# Substitutions in a minibinder against a DUF3489 domain

A helical histidine stands out in this site, with four side chains of the starting binder gathered around it. The target is a DUF3489 domain-containing protein from Sphingomonadales, possibly just one domain of it, and the binder is an 80-residue minibinder. All structures and binding effects here, however reasonable they look, are computed rather than measured.

Target sequence: MTKETAAKKMPAKAGADIKKSGAFEQLLTRENGASLDELATATGWQPHSCRAFLTGLRKKGWAIERKKREDGTTIWTGSAPAAAGQA

Starting design: SKMYPLEHIKIFIKNLGGDKEIFEKAEELAGDGNISAREFYKLMELMEKKLKKKLKKGDKSAKDDLEVVKEVKEEVKEQL

Predicted structure:
């Protein structure tokens, strides 16, 4: 039992029920982003819900880009809006 | 055929500018908490219609919403 896993930057174990939107956002901010399959796996959502959530994030000011990896897989990357206290 | 949990459909509707009517329709279609691919397709047709109206009224965010609805509708249609 590792009660201190909550201090990890990547909580693989502590609070296994991390809010699904948070996991979504973490994957988007990675250097290599995430595919729809990866987003769906991390959240338990179906791919169409992930597509919709990406659009919702853009409405909240996220800079979302669709790109392709070297193998042709479509991925999504994103940056949170500047956290200046504006909605 | 593929079934779509209502909870996931609500995420879809919420993030694409769905209104109360769209949510209520989804709940009606999902009698057991799931909707069929055919029902989801019909729901997206309704969303598309409403988003086109929003776009004509100057709601520019509806353009991106409509694009996603059209793309997902096409993908679901391929599974019918």
């Amino acid at each position: 039992m590792t009660k201190e896993t909550a201090a990890k930057k990547m909580p693989a174990k502590a609070g296994a029920d991390i809010k699904k939107s948070g996991a979504f956002e973490q994957l988007l901010t990675r250097e290599n982003g995430a595919s729809l399959d990866e987003l769906a796996t991390a959240t338990g959502w179906q791919p169409h819900s992930c597509r919709a959530f990406l659009t919702g994030l853009r409405k909240k000011g996220w800079a979302i880009e669709r790109k392709k990896r070297e193998d042709g897989t479509t991925i999504w990357t994103g940056s949170a809006p500047a956290a200046a206290g504006q909605a | 055929s593929k079934m779509y949990p209502l909870e996931h459909i609500k995420i879809f509707i919420k993030n694409l500018g769905g209104d109360k009517e769209i949510f209520e329709k989804a709940e009606e279609l999902a009698g057991d908490g799931n909707i069929s691919a055919r029902e989801f397709y019909k729901l997206m047709e309704l969303m598309e219609k409403k988003l086109k109206k929003k776009l004509k009224k100057g709601d520019k965010s509806a353009k991106d919403d409509l694009e996603v609805v059209k793309e997902v509708k096409e993908e679901v249609k391929e599974q019918l």

The histidine, target H48, lies between target W45 and Q46 in a loop and the basic target residues R51, R58 and K59. The binder meets them mainly with helices 1 and 4. Residues belong to the binder unless labeled as the target's. Each trial modifies the current lead, initially the starting design, and is compared with it.

Trial 1. K77A trims a helix 4 lysine that has no lasting contact with the target. Predicted binding is essentially unchanged. The alanine makes no contact either, and it is not kept.

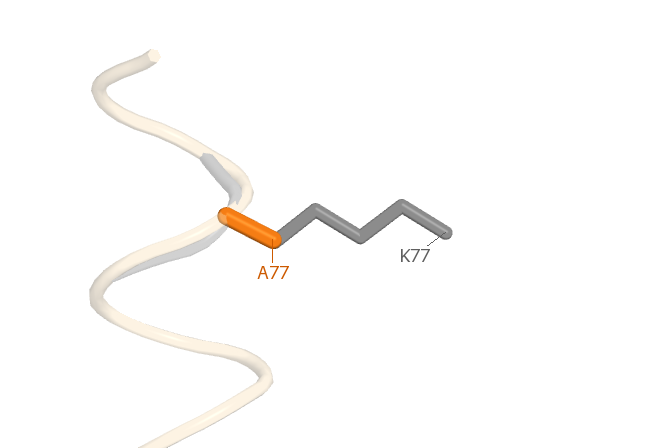
K77A, with the old side chain gray and the new one orange; target residues, blue in other close-ups, are too distant to draw. These views use one predicted model apiece and draw its polar contacts as dashes; a bond that most other predictions lack is treated as absent in the text.

Trial 2. K14Y replaces a helix 1 lysine that does not engage the target. The calculation shows no real preference. The tyrosine also finds no steady partner, and the starting design remains the current lead.

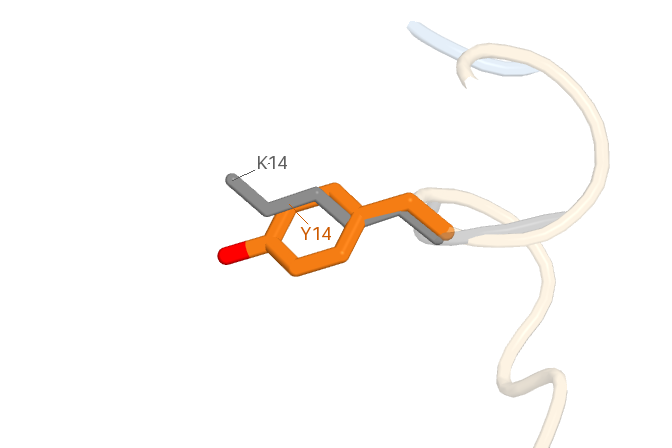
K14Y, with no target residue near enough to draw.

Trial 3. F12R puts arginine in helix 1, where phenylalanine rests against target H48 and A52. Computed binding goes down sharply, and F12 stays. No reliable bound arrangement emerges, plausibly because a flexible, charged chain cannot replace the ring's packing.

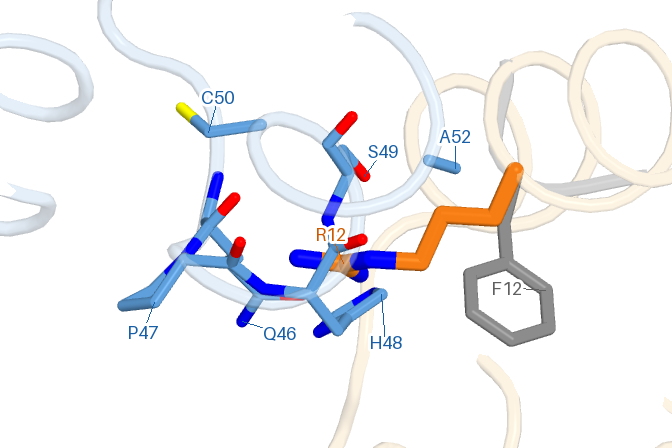
F12R with target Q46, P47, H48, S49, C50 and A52.

Trial 4. L16F enlarges a helix 1 leucine lying against target A52 and T55. The substitution is disfavored by the calculation and dropped. The variant cannot be placed with confidence, but a rigid ring may fit this space less well than leucine.

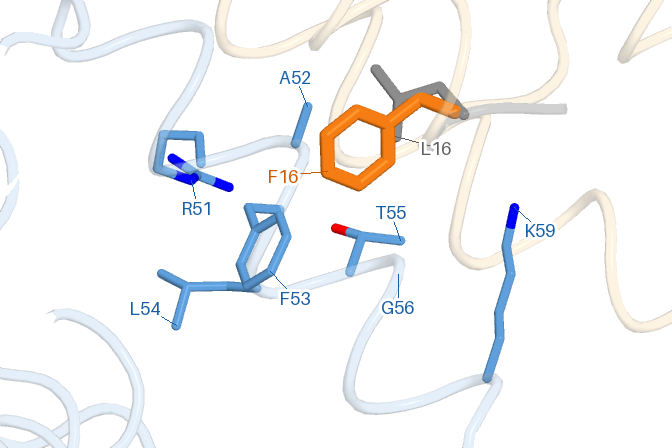
L16F among target residues including A52, T55 and G56.

Trial 5. F12V, L16K and E71K alter the packing against target H48, A52 and T55, along with a salt bridge from E71 in helix 4 to target R51. The result is a large predicted loss, so none is kept. The binding mode is uncertain. Lost nonpolar surface and new positive charge near a basic target could both contribute.

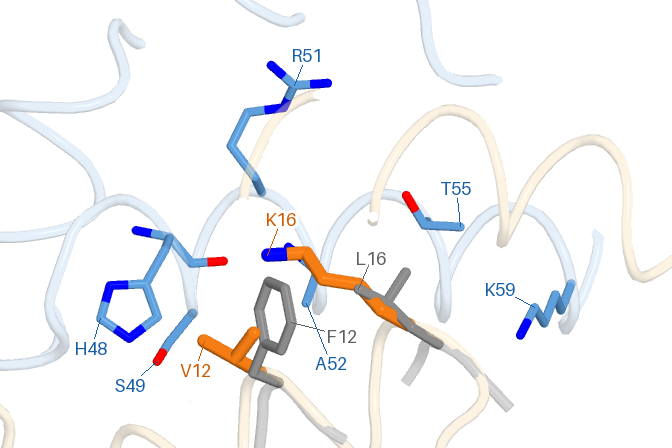
L16K and F12V with target H48, S49, R51, A52, T55 and K59.

Trial 6. Y4H, P5L and I11N come together. In strand 1, Y4 contacts target Q46 and H48 while P5 grazes target Q46; in helix 1, I11 lies against target W45 and S49. Predicted binding is greatly reduced, and the set is discarded. No dependable complex is modelled. A polar asparagine may suit the tryptophan poorly, but its effect is not isolated.

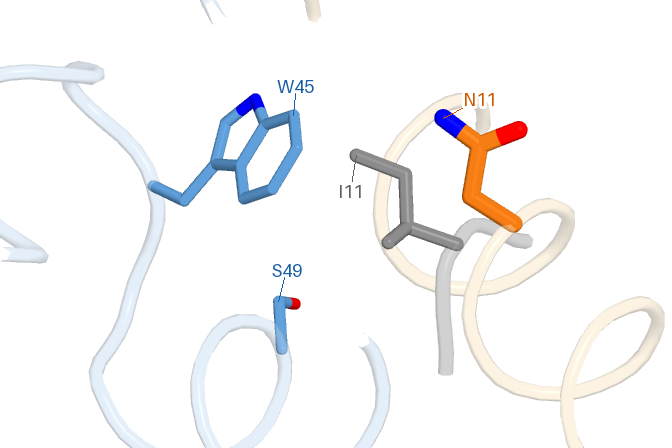
I11N with target W45 and S49.

Trial 7. K14Y is combined with S61E and D64E in helix 4. Of the old residues, only D64 reaches the target, brushing its T55. Computed binding goes up, and all three enter the current lead. E61 leans on target K59, while E64 forms salt bridges with target R51 and R58 and a hydrogen bond with target T55. Y14 still has no partner and is neutral alone, so the longer reach of one or both glutamates is the likelier cause.

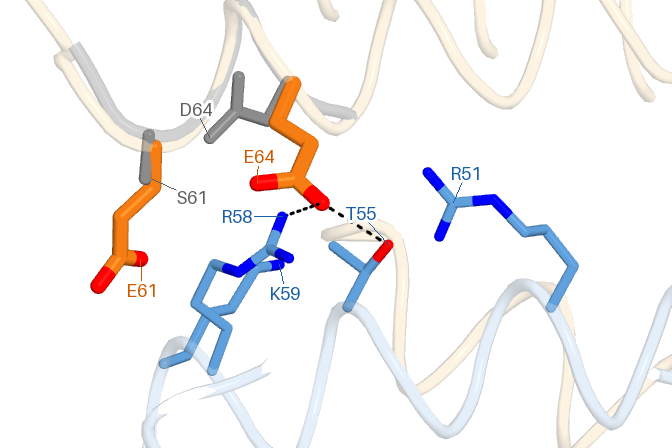
D64E and S61E with target R51, T55, R58 and K59.

Trial 8. K20R exchanges basic residues in helix 2, at a position without steady target contact. Predicted binding stays about level. The arginine likewise remains out of the interface, and K20 is retained.

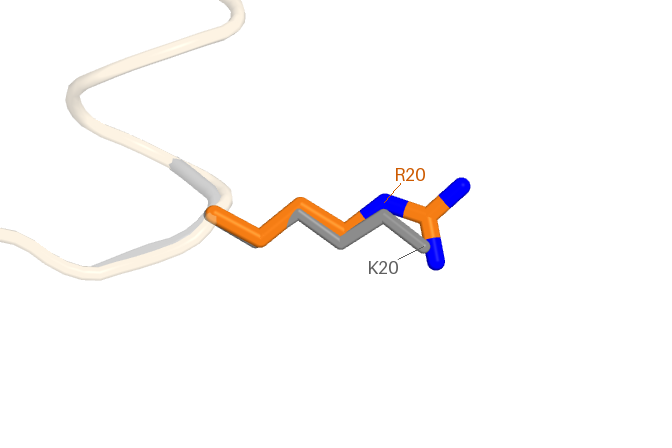
K20R, with no target residue close enough to show.

Trial 9. H8D replaces a helix 1 histidine that packs against target W45 and Q46 and hydrogen-bonds to the backbone of target G44 and Q46. The calculation favors it, and D8 joins the current lead. Aspartate gives up target G44 and W45, keeps the other contacts, and adds side-chain hydrogen bonds to target H48 and S49. Its short carboxylate seems well placed to accept from several donors at once.

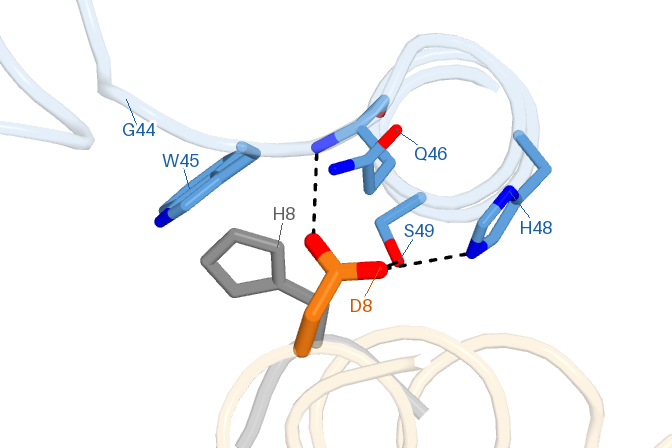
H8D with target G44, W45, Q46, H48 and S49.

Trial 10. D8E lengthens the aspartate bonded to target Q46, H48 and S49 by one methylene. It is predicted to weaken binding greatly, and D8 stays. Glutamate still bonds to target Q46 and S49 but misses target H48, and I11 loses touch with target S49. Since the charge is the same, geometry probably explains the difference.

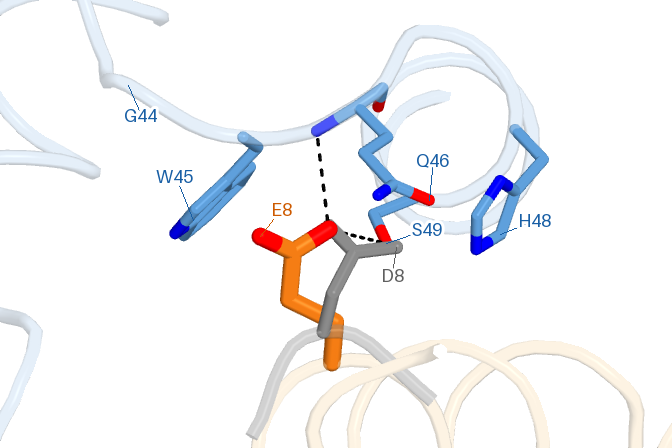
D8E with target G44, W45, Q46, H48 and S49.

Trial 11. N15M, L16Y and E61D are tried together. N15 in helix 1 nestles against target A52, F53 and G56, its backbone bonded to target K59; L16 meets target A52 and T55, and E61 meets target K59. The calculation strongly disfavors the set, which is dropped. The new contacts are uncertain. Larger side chains at 15 and 16 may crowd the target helix, though the shorter acid could also matter.

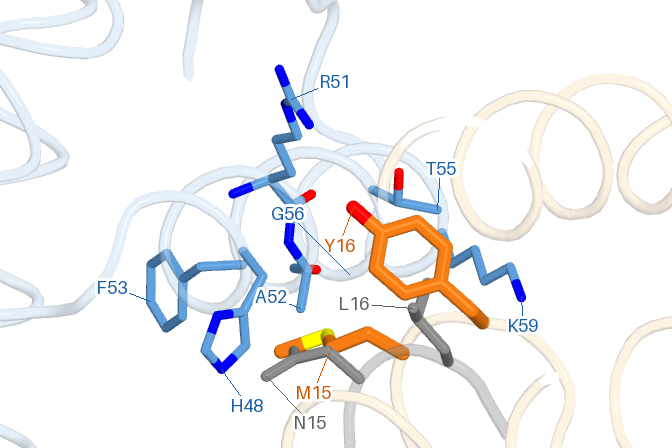
N15M and L16Y among target residues including A52, F53, T55 and G56.

Trial 12. Y4T removes a strand 1 ring that now rests only on target H48. Predicted binding is improved, and T4 is carried forward. Threonine merely grazes target Q46 and H48, so the contacts do not explain the gain.

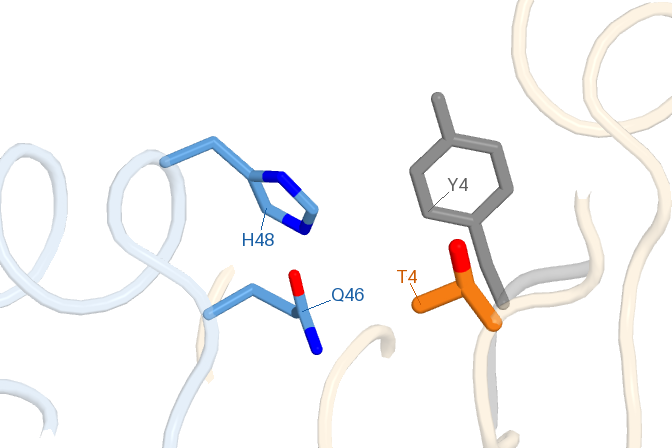
Y4T with target Q46 and H48.

Trial 13. N15Q, E61F and E64R change the asparagine against target A52, F53 and G56, the glutamate on target K59, and the glutamate bonded to target T55 and R58. A steep predicted loss follows, and the current lead stands. The variant has no trustworthy placement. Extra length at 15, bulk at 61 or charge repulsion at 64 could each be responsible.

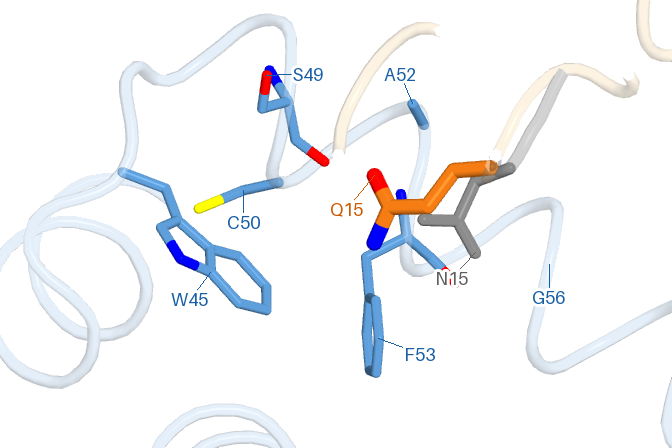
N15Q with target W45, S49, C50, A52, F53 and G56.

Trial 14. I11M, F12M and V72I exchange three nonpolar residues: I11 touches target W45 and S49, while F12 and helix 4's V72 touch target H48. Computed binding goes far down, and none is adopted. M11 and I72 keep the same partners, but M12 contacts target A52 instead, and D8 loses its side-chain hydrogen bonds to target H48 and S49. The original packing may hold that polar network in place, though no single substitution can be blamed.

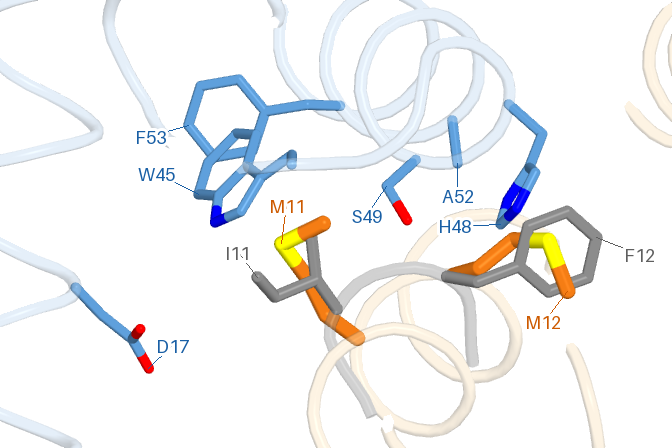
I11M and F12M among target residues including W45, H48, S49 and A52.

Trial 15. D8E is tried with T4 now present, again replacing the aspartate bonded to target Q46, H48 and S49. Predicted binding is sharply reduced, so aspartate remains. Glutamate packs against target W45 and S49, and T4 gains a hydrogen bond to target Q46. The bond to target H48 is again absent, which suggests that it matters.

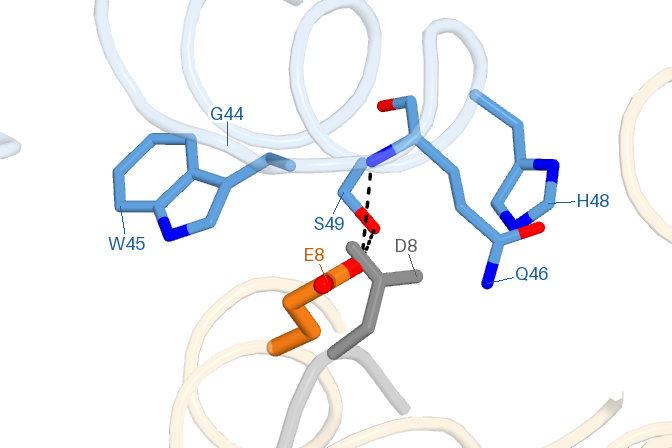
D8E beside target G44, W45, Q46, H48 and S49.

Trial 16. D8Q offers the same three target partners a longer, neutral amide. It is heavily disfavored by the calculation and set aside. No convincing complex results, perhaps because glutamine has glutamate's extra length and also lacks the charge.

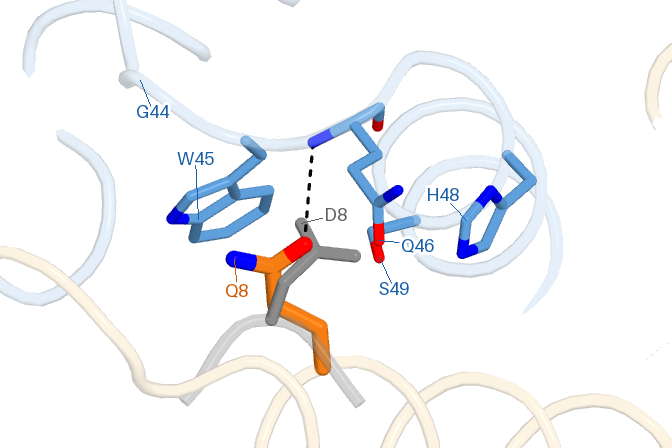
D8Q with target G44, W45, Q46, H48 and S49.

Trial 17. E64L removes the carboxylate that hydrogen-bonds to target T55 and pairs with target R58. Computed binding holds roughly steady, and E64 is retained. Leucine only skims target T55 and K59, while D65 gains packing against target K59. Either that compensates, or the polar contacts of E64 contribute little.

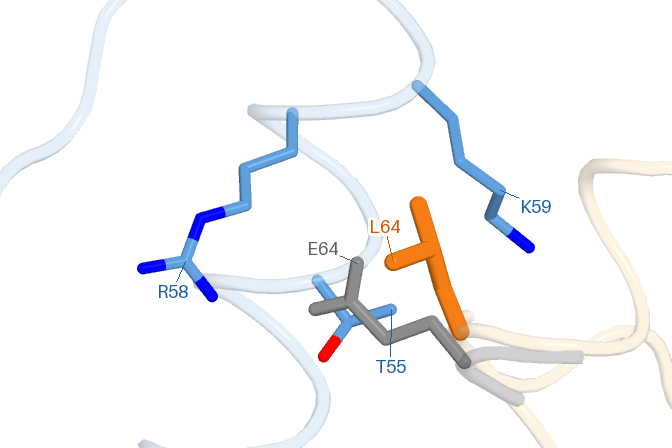
E64L with target T55, R58 and K59.

Trial 18. F40H puts a smaller, polar ring in helix 3, where phenylalanine presses against target H48. This is predicted to weaken binding severely, and F40 stays. H40 hardly reaches target H48, and the binder shifts: M3 meets target W45, V68 meets target R51, and E75 loses its salt bridge to that arginine. The phenyl ring probably helps set the binder's orientation.

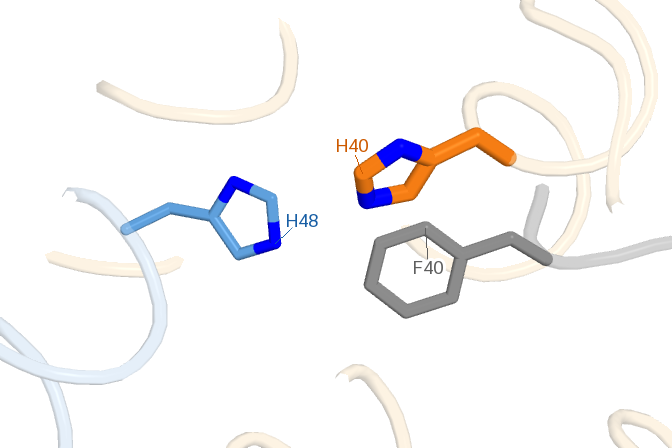
F40H with target H48.

The best design is the one from trial 12, carrying Y4T, H8D, K14Y, S61E and D64E. Its predicted binding is far better than that of the start, and its interface is modelled with confidence.

Final design: SKMTPLEDIKIFIYNLGGDKEIFEKAEELAGDGNISAREFYKLMELMEKKLKKKLKKGDKEAKEDLEVVKEVKEEVKEQL

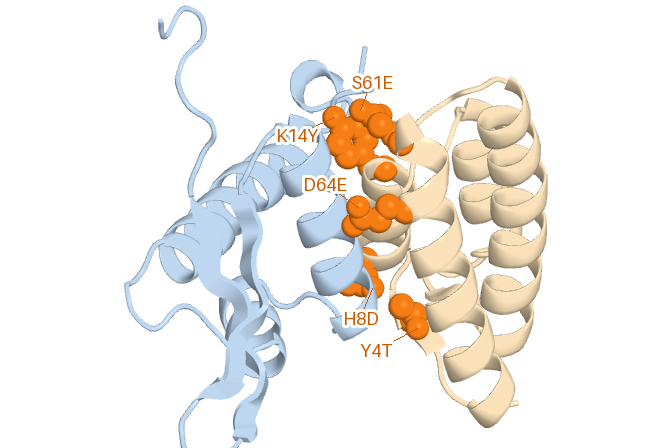
The final complex, with the target pale blue, the binder pale orange and side chains that differ from the start as orange spheres.

Against this target, the predictions favor a short carboxylate at position 8, where aspartate bonds to target H48, S49 and the backbone of target Q46. They favor nonpolar packing around it, with F12, F40 and V72 against target H48 and I11 against target W45. Further along the target helix, N15 and L16 cover the surface around target A52, although N15 is never varied alone. At position 4, threonine is preferred to tyrosine.

On helix 4, the acidic E61, E64, D65 and E75 face target R51, R58 and K59, though leucine does about as well at 64. The single substitutions outside the interface make little computed difference. The predictions argue against a longer side chain than aspartate at 8, arginine at 12, an aromatic ring at 16 and histidine at 40. Positive charge at 16, 64 or 71 also looks unfavorable, but that evidence comes only from combined substitutions.